Researcher: The target is Hpr, an HTH-type transcriptional regulator from Clostridium, possibly just one domain of it: MHKDGVRIARLLASVNKTIHKNMGGMLNDFGFTVPQMMVIGTLLSQDKKMKISELSKAMQLSNSTMSAMLNGLEKRKVIKREKSDKDRRVTYIELEDEYKEIAEQINKKVEDYLESIIKKASYEKVQLIINGLENMQELLDAHNESDNT

The starting design is a 70-residue minibinder: PMFLLIGLNFAAKKGDDEAFEILNLMSIIILSTKDPEKRERRMRVYIQFVLHLDKGKSADDFDFSEFFKN

Backbone model:
Amino acid sequence: MHKDGVRIARLLASVNKTIHKNMGGMLNDFGFTVPQMMVIGTLLSQDKKMKISELSKAMQLSNSTMSAMLNGLEKRKVIKREKSDKDRRVTYIELEDEYKEIAEQINKKVEDYLESIIKKASYEKVQLIINGLENMQELLDAHNESDNT
Amino acid sequence: PMFLLIGLNFAAKKGDDEAFEILNLMSIIILSTKDPEKRERRMRVYIQFVLHLDKGKSADDFDFSEFFKN
Repeated sequence: MHKDGVRIARLLASVNKTIHKNMGGMLNDFGFTVPQMMVIGTLLSQDKKMKISELSKAMQLSNSTMSAMLNGLEKRKVIKREKSDKDRRVTYIELEDEYKEIAEQINKKVEDYLESIIKKASYEKVQLIINGLENMQELLDAHNESDNT
Repeated sequence: PMFLLIGLNFAAKKGDDEAFEILNLMSIIILSTKDPEKRERRMRVYIQFVLHLDKGKSADDFDFSEFFKN
């Protein structure tokens, strides 16, 4: 009796973990700490700008600790601060324009990494990998429609 | 969202398999959450967990209750 579901699950986990492990160096190429990367990622996810108080709540940091952390990002011109026109006690944070593209830059690095891996493989091997992933996606899509309708 | 990628890369680079599995599950749940307010709450808990781990603390010491709250 084959345990192909277990084998597939282990392969997916192993492949995904290896990709993310190797991508760790790519994120470090920007020179940000993990808390700083979370700030950047949050600002990208939350449209454009956030109150410092909202960001502090999300990260469970005091406003003073958050402000000190943001000083490094502001000095590097990654973010800018703006006082609210309506309430001067409220300060907004947003990414500088140059860093709004950071998600696209990371996607490009992922694509380049994968191209470098498959570049030495035969056309046939690459097509087997692509076809296998496409087949898996088709099975998942068919199952989700039958269960979720 | 990009911070999901950041959290997974952080756990993978540390070789923390348990943290990677938890963050991967949380990512799947976040991406499938349709209610904007619930999704935003879950995103906040994800961020807090990554920062908890960055401080060298264990997953066993983290409170996930806000993530699973309906």

Where does it sit?

Modeller: On a mostly helical surface. The binder's first and third helices cover the target's L27, V34, P35, M37 and M38, while its first and second meet the more polar N16, K17, H20 and K21. All structures and effects on binding here are computed from a structure prediction model's view of the interface, not measured.

Researcher: The first trial makes N9H, K13L and L51F. What happens?

Modeller: It ranks worse. Originally, binder N9 hydrogen-bonds to target H20, K13 grazes target G24 and N28, and L51 rests against target V34, P35 and M59. The variant has no reliable placement, so its new contacts are unknown. The starting sequence remains the working design.

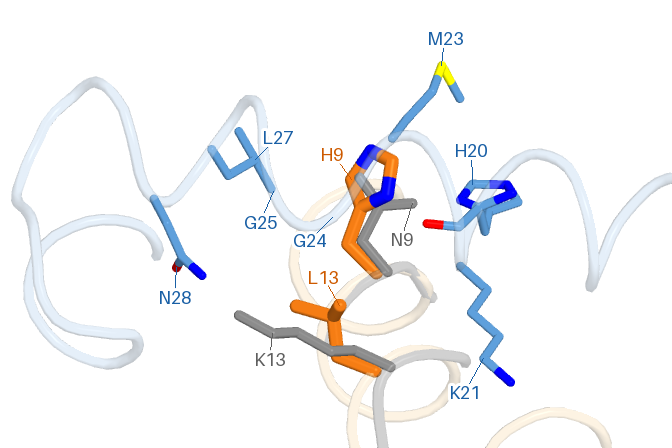
N9H and K13L near target H20, G24 and N28, with old side chains gray, new ones orange and target residues blue. In every panel, a dashed line is a polar contact in that particular model; some don't hold up in repeat predictions, and the text doesn't count them.

Researcher: What about L8Y, N9S and Q48R?

Modeller: Predicted binding is weaker, again without a dependable pose. Binder L8 and N9 normally meet target H20, and Q48, in the third helix, hydrogen-bonds to target Q60 and the A58 backbone. Serine may be too short to replace asparagine, but any of the three could be responsible.

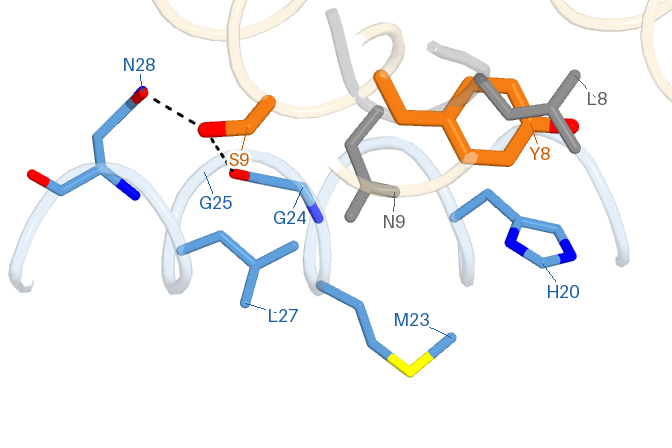
N9S and L8Y beside target H20 and L27.

Researcher: And V50W with D54M, both in the third helix?

Modeller: That ranks far worse. Binder V50 sits against target M38, and D54 against target V34. Tryptophan may be too bulky for a valine's space, though no trustworthy structure emerges to show it.

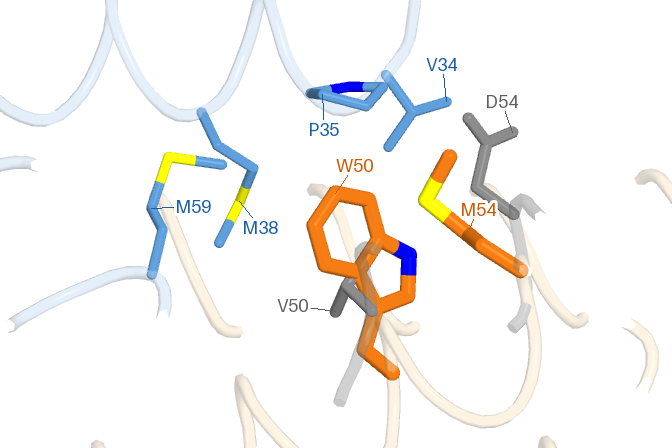
V50W and D54M with target V34, P35, M38 and M59.

Researcher: How does L51F do alongside F10G?

Modeller: Predicted binding is much weaker, and the placement is uncertain. Binder F10 and L51 both cover target V34. Glycine removes an aromatic ring and tends to loosen a helix, while phenylalanine may crowd leucine's spot.

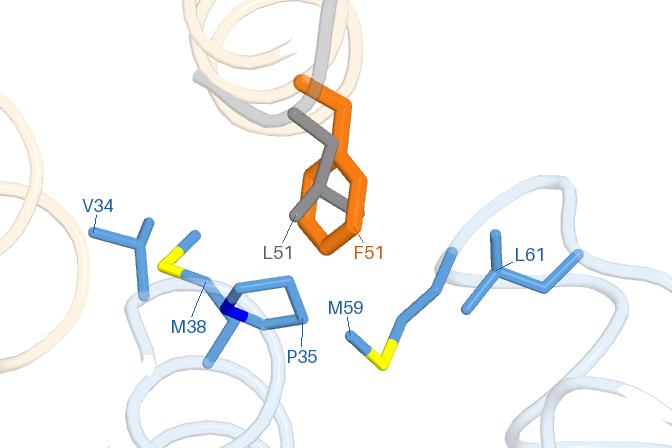
L51F near target V34, P35 and M59.

Researcher: Suppose the mutations are I6A and I47A.

Modeller: The design ranks far worse and finds no convincing pose. Binder I6 lies against target L27, M37 and M38, and I47 reaches M38 from the third helix. Shortening both plausibly leaves that hydrophobic patch poorly covered.

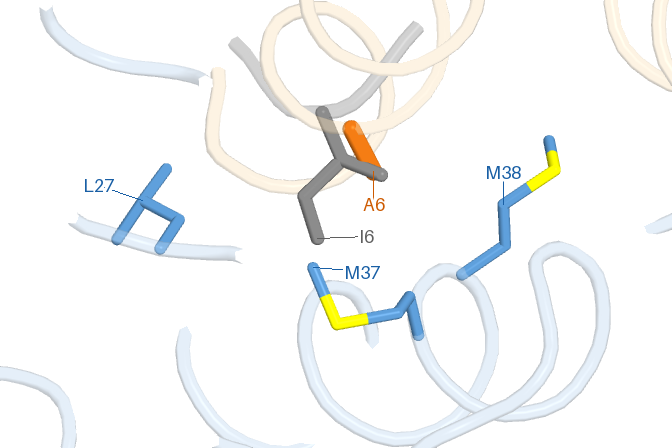
I6A facing target L27, M37 and M38.

Researcher: Next, R44K and L51E?

Modeller: Much weaker predicted binding, with no reliable pose. Binder R44 touches target A58, and lysine at least keeps its charge. L51E is the likelier culprit, since it would put a carboxylate against the target's nonpolar V34, P35 and M59.

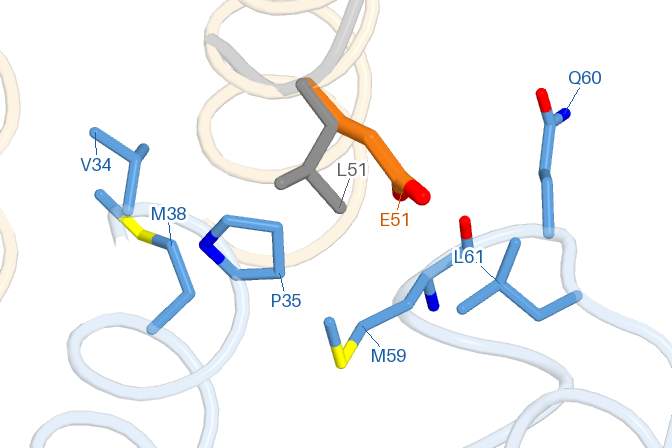
L51E laid onto the earlier design's pose, near target V34, P35 and M59.

Researcher: What comes of I47Y with D54H?

Modeller: The pair ranks far worse. Both replacements bring rings where the binder meets target M38 and V34. Poor fit is a reasonable guess, but the complex is too uncertain to confirm a clash.

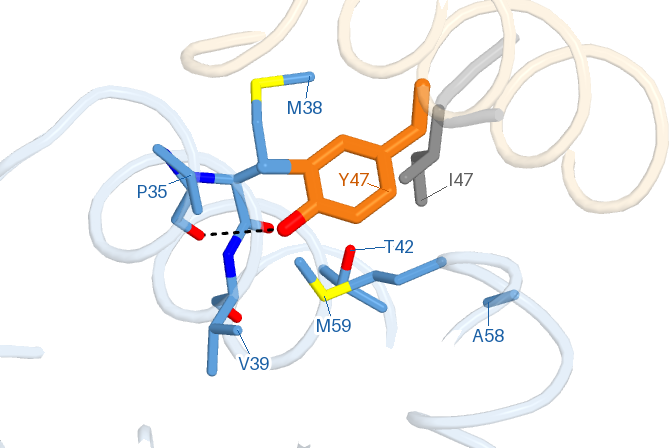
I47Y among target P35, M38, T42 and M59.

Researcher: And F20D with D54E?

Modeller: Predicted binding is far weaker, and no pose is credible. Binder F20, in the second helix, lies along target N16, K17 and H20. Aspartate could in principle pair with that lysine, but it gives up the ring's broad surface. The milder D54E may contribute too.

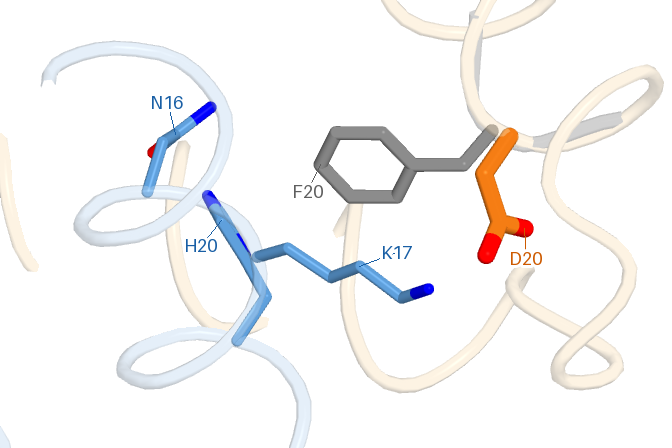
F20D laid onto the earlier design's pose, beside target N16, K17 and H20.

Researcher: What does I6R do, together with K13L?

Modeller: It ranks far worse, with the binder's position unresolved. Arginine would bring a charge into the target's L27, M37 and M38 patch, which is probably costlier than changing the lightly engaged K13. The working design is still the original.

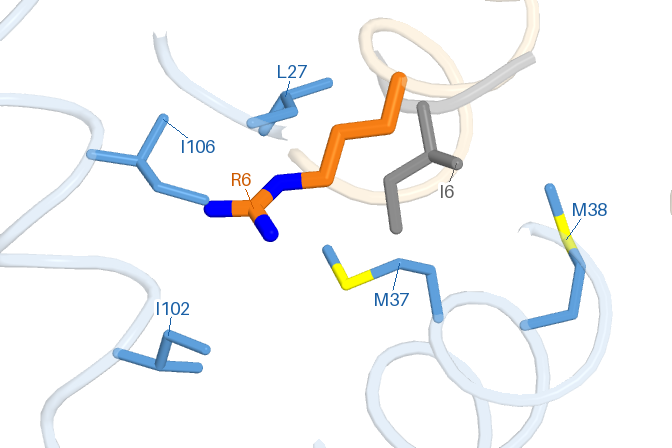
I6R laid onto the earlier design's pose, near target L27, M37 and M38.

Researcher: Now N9Q and F10W, neighbours in the first helix?

Modeller: This ranks better and becomes the working design. Binder N9 had a hydrogen bond to target H20 and touched L27. Q9 instead lies against H20, G25 and M26 and hydrogen-bonds to the backbone of G24 and M26. W10 keeps the contact with target V34, and binder L5 now touches target M26. Glutamine's longer reach may let its amide find backbone partners that histidine and serine would not, though W10 may share the credit.

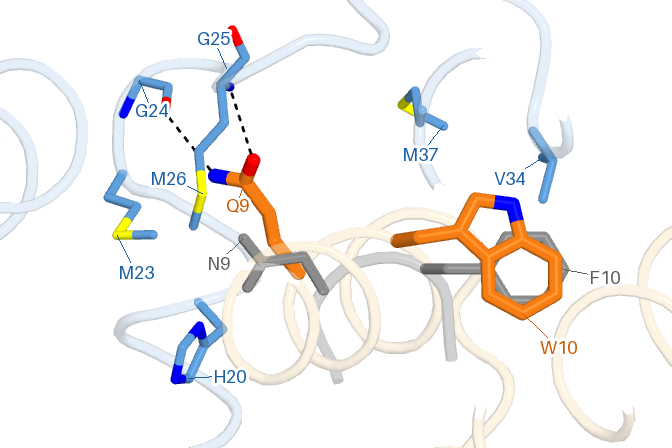
N9Q and F10W with target H20, G24, M26 and V34.

Researcher: On that design, G7S and N24R?

Modeller: Predicted binding is much weaker, so both are dropped. Binder G7 only skims target M38, and binder N24 only skims target N16. Those light contacts don't explain so large a loss, and there is no dependable new pose. There may simply be no room for larger side chains.

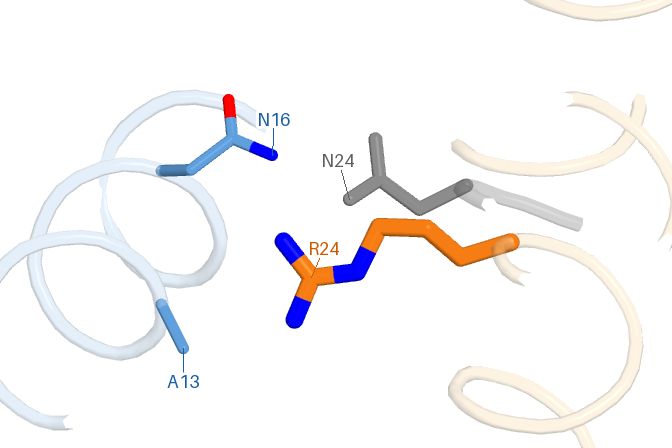
N24R near target A13 and N16.

Researcher: What about L5F and K13E?

Modeller: They rank better, and both carry forward. Binder F5 keeps leucine's contacts with target H20 and M26 and extends to I106 and V110. Binder K13 had been hydrogen-bonding to the backbone of target K21, whereas E13 settles against G24, G25 and L27 and bonds to the backbone of G25, M26 and L27. A carboxylate can accept bonds from backbone NH groups, which leucine cannot, though either mutation could drive the gain.

Nearby, binder Q9 trades its bond to target M26 for one to H20, and binder D17 gains a salt bridge with target K21.

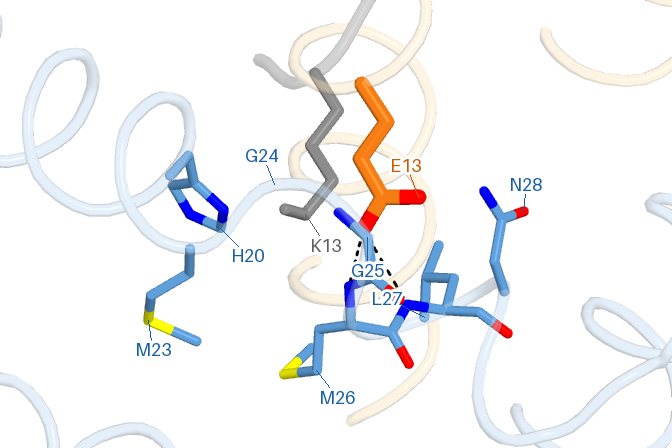
K13E beside target G24, G25, M26 and L27.

Researcher: How do L8R and S32N fare?

Modeller: Predicted binding is stronger, and both join the working design. Binder R8 still lies against target H20 and adds a hydrogen bond, perhaps helped by a flexibility that tyrosine lacks. Binder S32 had no persistent contact, but N32 bonds to target N144 through its own backbone, so the side chain's role is unclear. Binder F3 also shifts from target S45 toward M38, and F5 loses target M26.

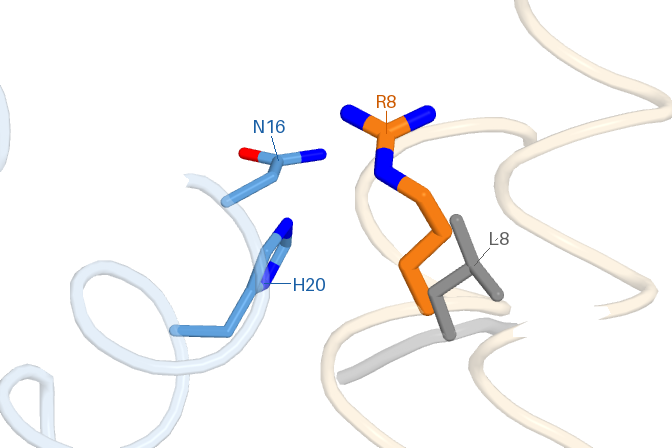
L8R with target N16 and H20.

Researcher: And M43E, Q48E and H52F in the third helix?

Modeller: The trio ranks better and is kept. Binder Q48 by now only rests against target Q60, while E48 hydrogen-bonds to it, as does the backbone of binder R44. Glutamate may suit that amide better than the arginine tried earlier. Positions 43 and 52 make no lasting target contact before or after, but could still matter through the binder's fold.

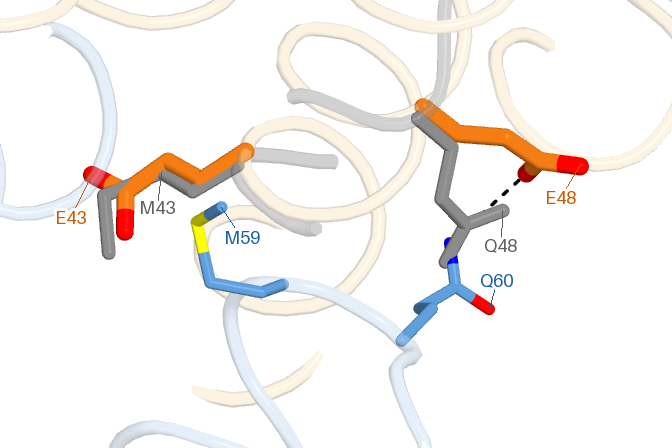
Q48E and M43E with target M59 and Q60.

Researcher: What follows from F3V and D54P?

Modeller: Weaker predicted binding, so the working design stays. Here binder F3 spans target M38, G41 and S45, and valine no longer reaches S45. P54 loses aspartate's contact with target V34, and proline may distort the helix. Binder K34 also loses touch with target N144.

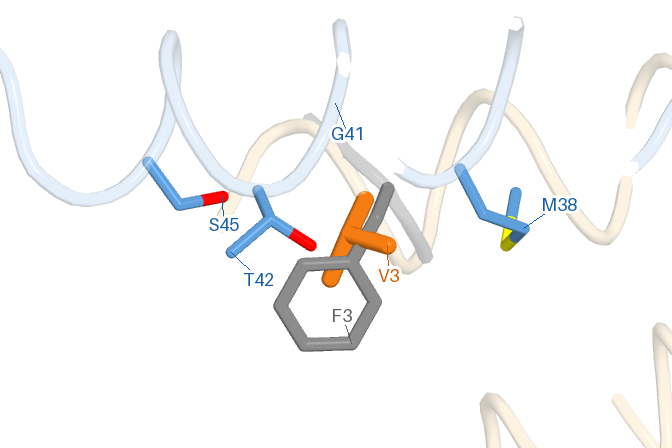
F3V near target M38, G41 and S45.

Researcher: E18K with A59S?

Modeller: The design ranks about the same, and neither is kept. Binder position 18, in the second helix, and 59, in a loop, have no regular contact with the target in either form, which may be why even a charge reversal is tolerated.

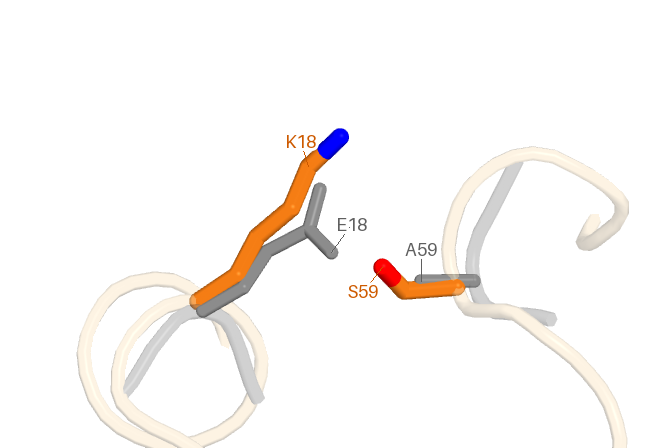
E18K and A59S, with no target residue close enough to draw.

Researcher: And A59S with K14Q?

Modeller: Predicted binding is essentially unchanged, so the working design stands. Binder position 14, in the first helix, stays out of steady contact as lysine or glutamine, as does position 59.

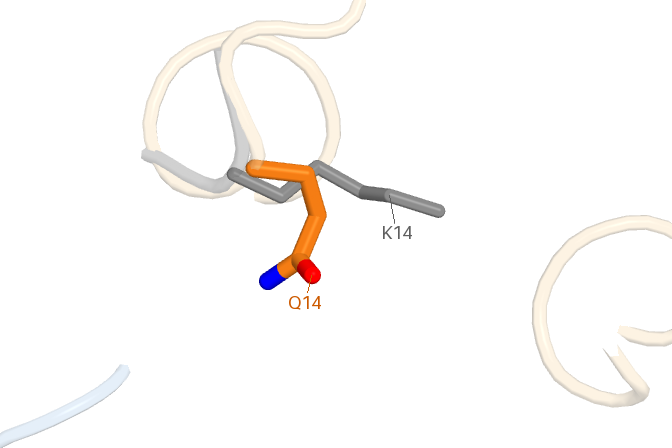
K14Q, with no target residue close enough to draw.

Researcher: What about F20H and R44H?

Modeller: That ranks worse and is not adopted. The binder's new H20 touches the same target residues as F20, namely N16, K17 and H20, but with a smaller, more polar ring. Binder H44 keeps target K57 and A58 and avoids arginine's like-charge approach to K57, yet loses the contact and backbone bond with Q60. Either change could outweigh the contacts gained by binder F5 with target M26 and binder E48 with target Q60.

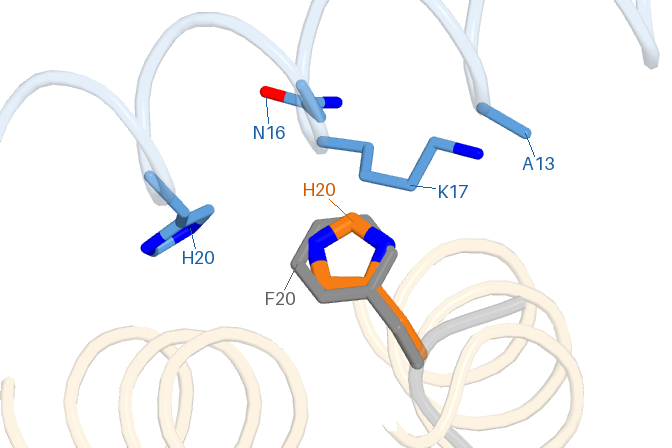
F20H beside target N16, K17 and H20.

Researcher: Which design is best overall?

Modeller: The one carrying L5F, L8R, N9Q, F10W, K13E, S32N, M43E, Q48E and H52F. It ranks far better than the start, with a confidently predicted interface: PMFLFIGRQWAAEKGDDEAFEILNLMSIIILNTKDPEKRERRERVYIEFVLFLDKGKSADDFDFSEFFKN

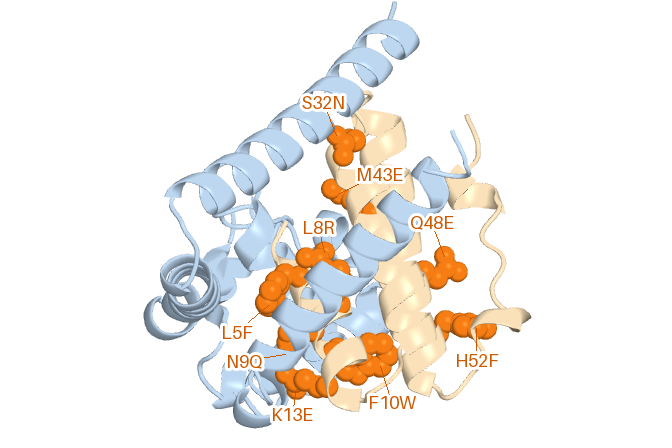
The final complex, with the target pale blue, the binder pale orange and side chains that differ from the start as orange spheres.

Researcher: So what does this target want from a binder?

Modeller: The predictions favor a closely fitted hydrophobic centre, with binder I6, I47, V50 and L51 covering target L27, V34, P35 and M38. Around it they favor aromatic rings: F3 near target G41, F5 against target I106 and V110, W10 on target V34, and F20 along target N16, K17 and H20.

The rim appears to want polar side chains of suitable reach. Binder R8 and Q9 bond to target H20, Q9 and E13 to the target backbone between G24 and N28, and E48 to target Q60. Binder D17 and E21 pair with target K17, and N32 bonds to target Q137 and N144.

Since the mutations come in groups, these individual preferences are inferences. The predictions argue against charging, shrinking or enlarging the central side chains, replacing F3 or F20 with smaller ones, or enlarging G7 and N24 together. Every variant that replaces D54 also ranks worse, while binder positions 14, 18 and 59 tolerate the changes tried but offer no predicted gain.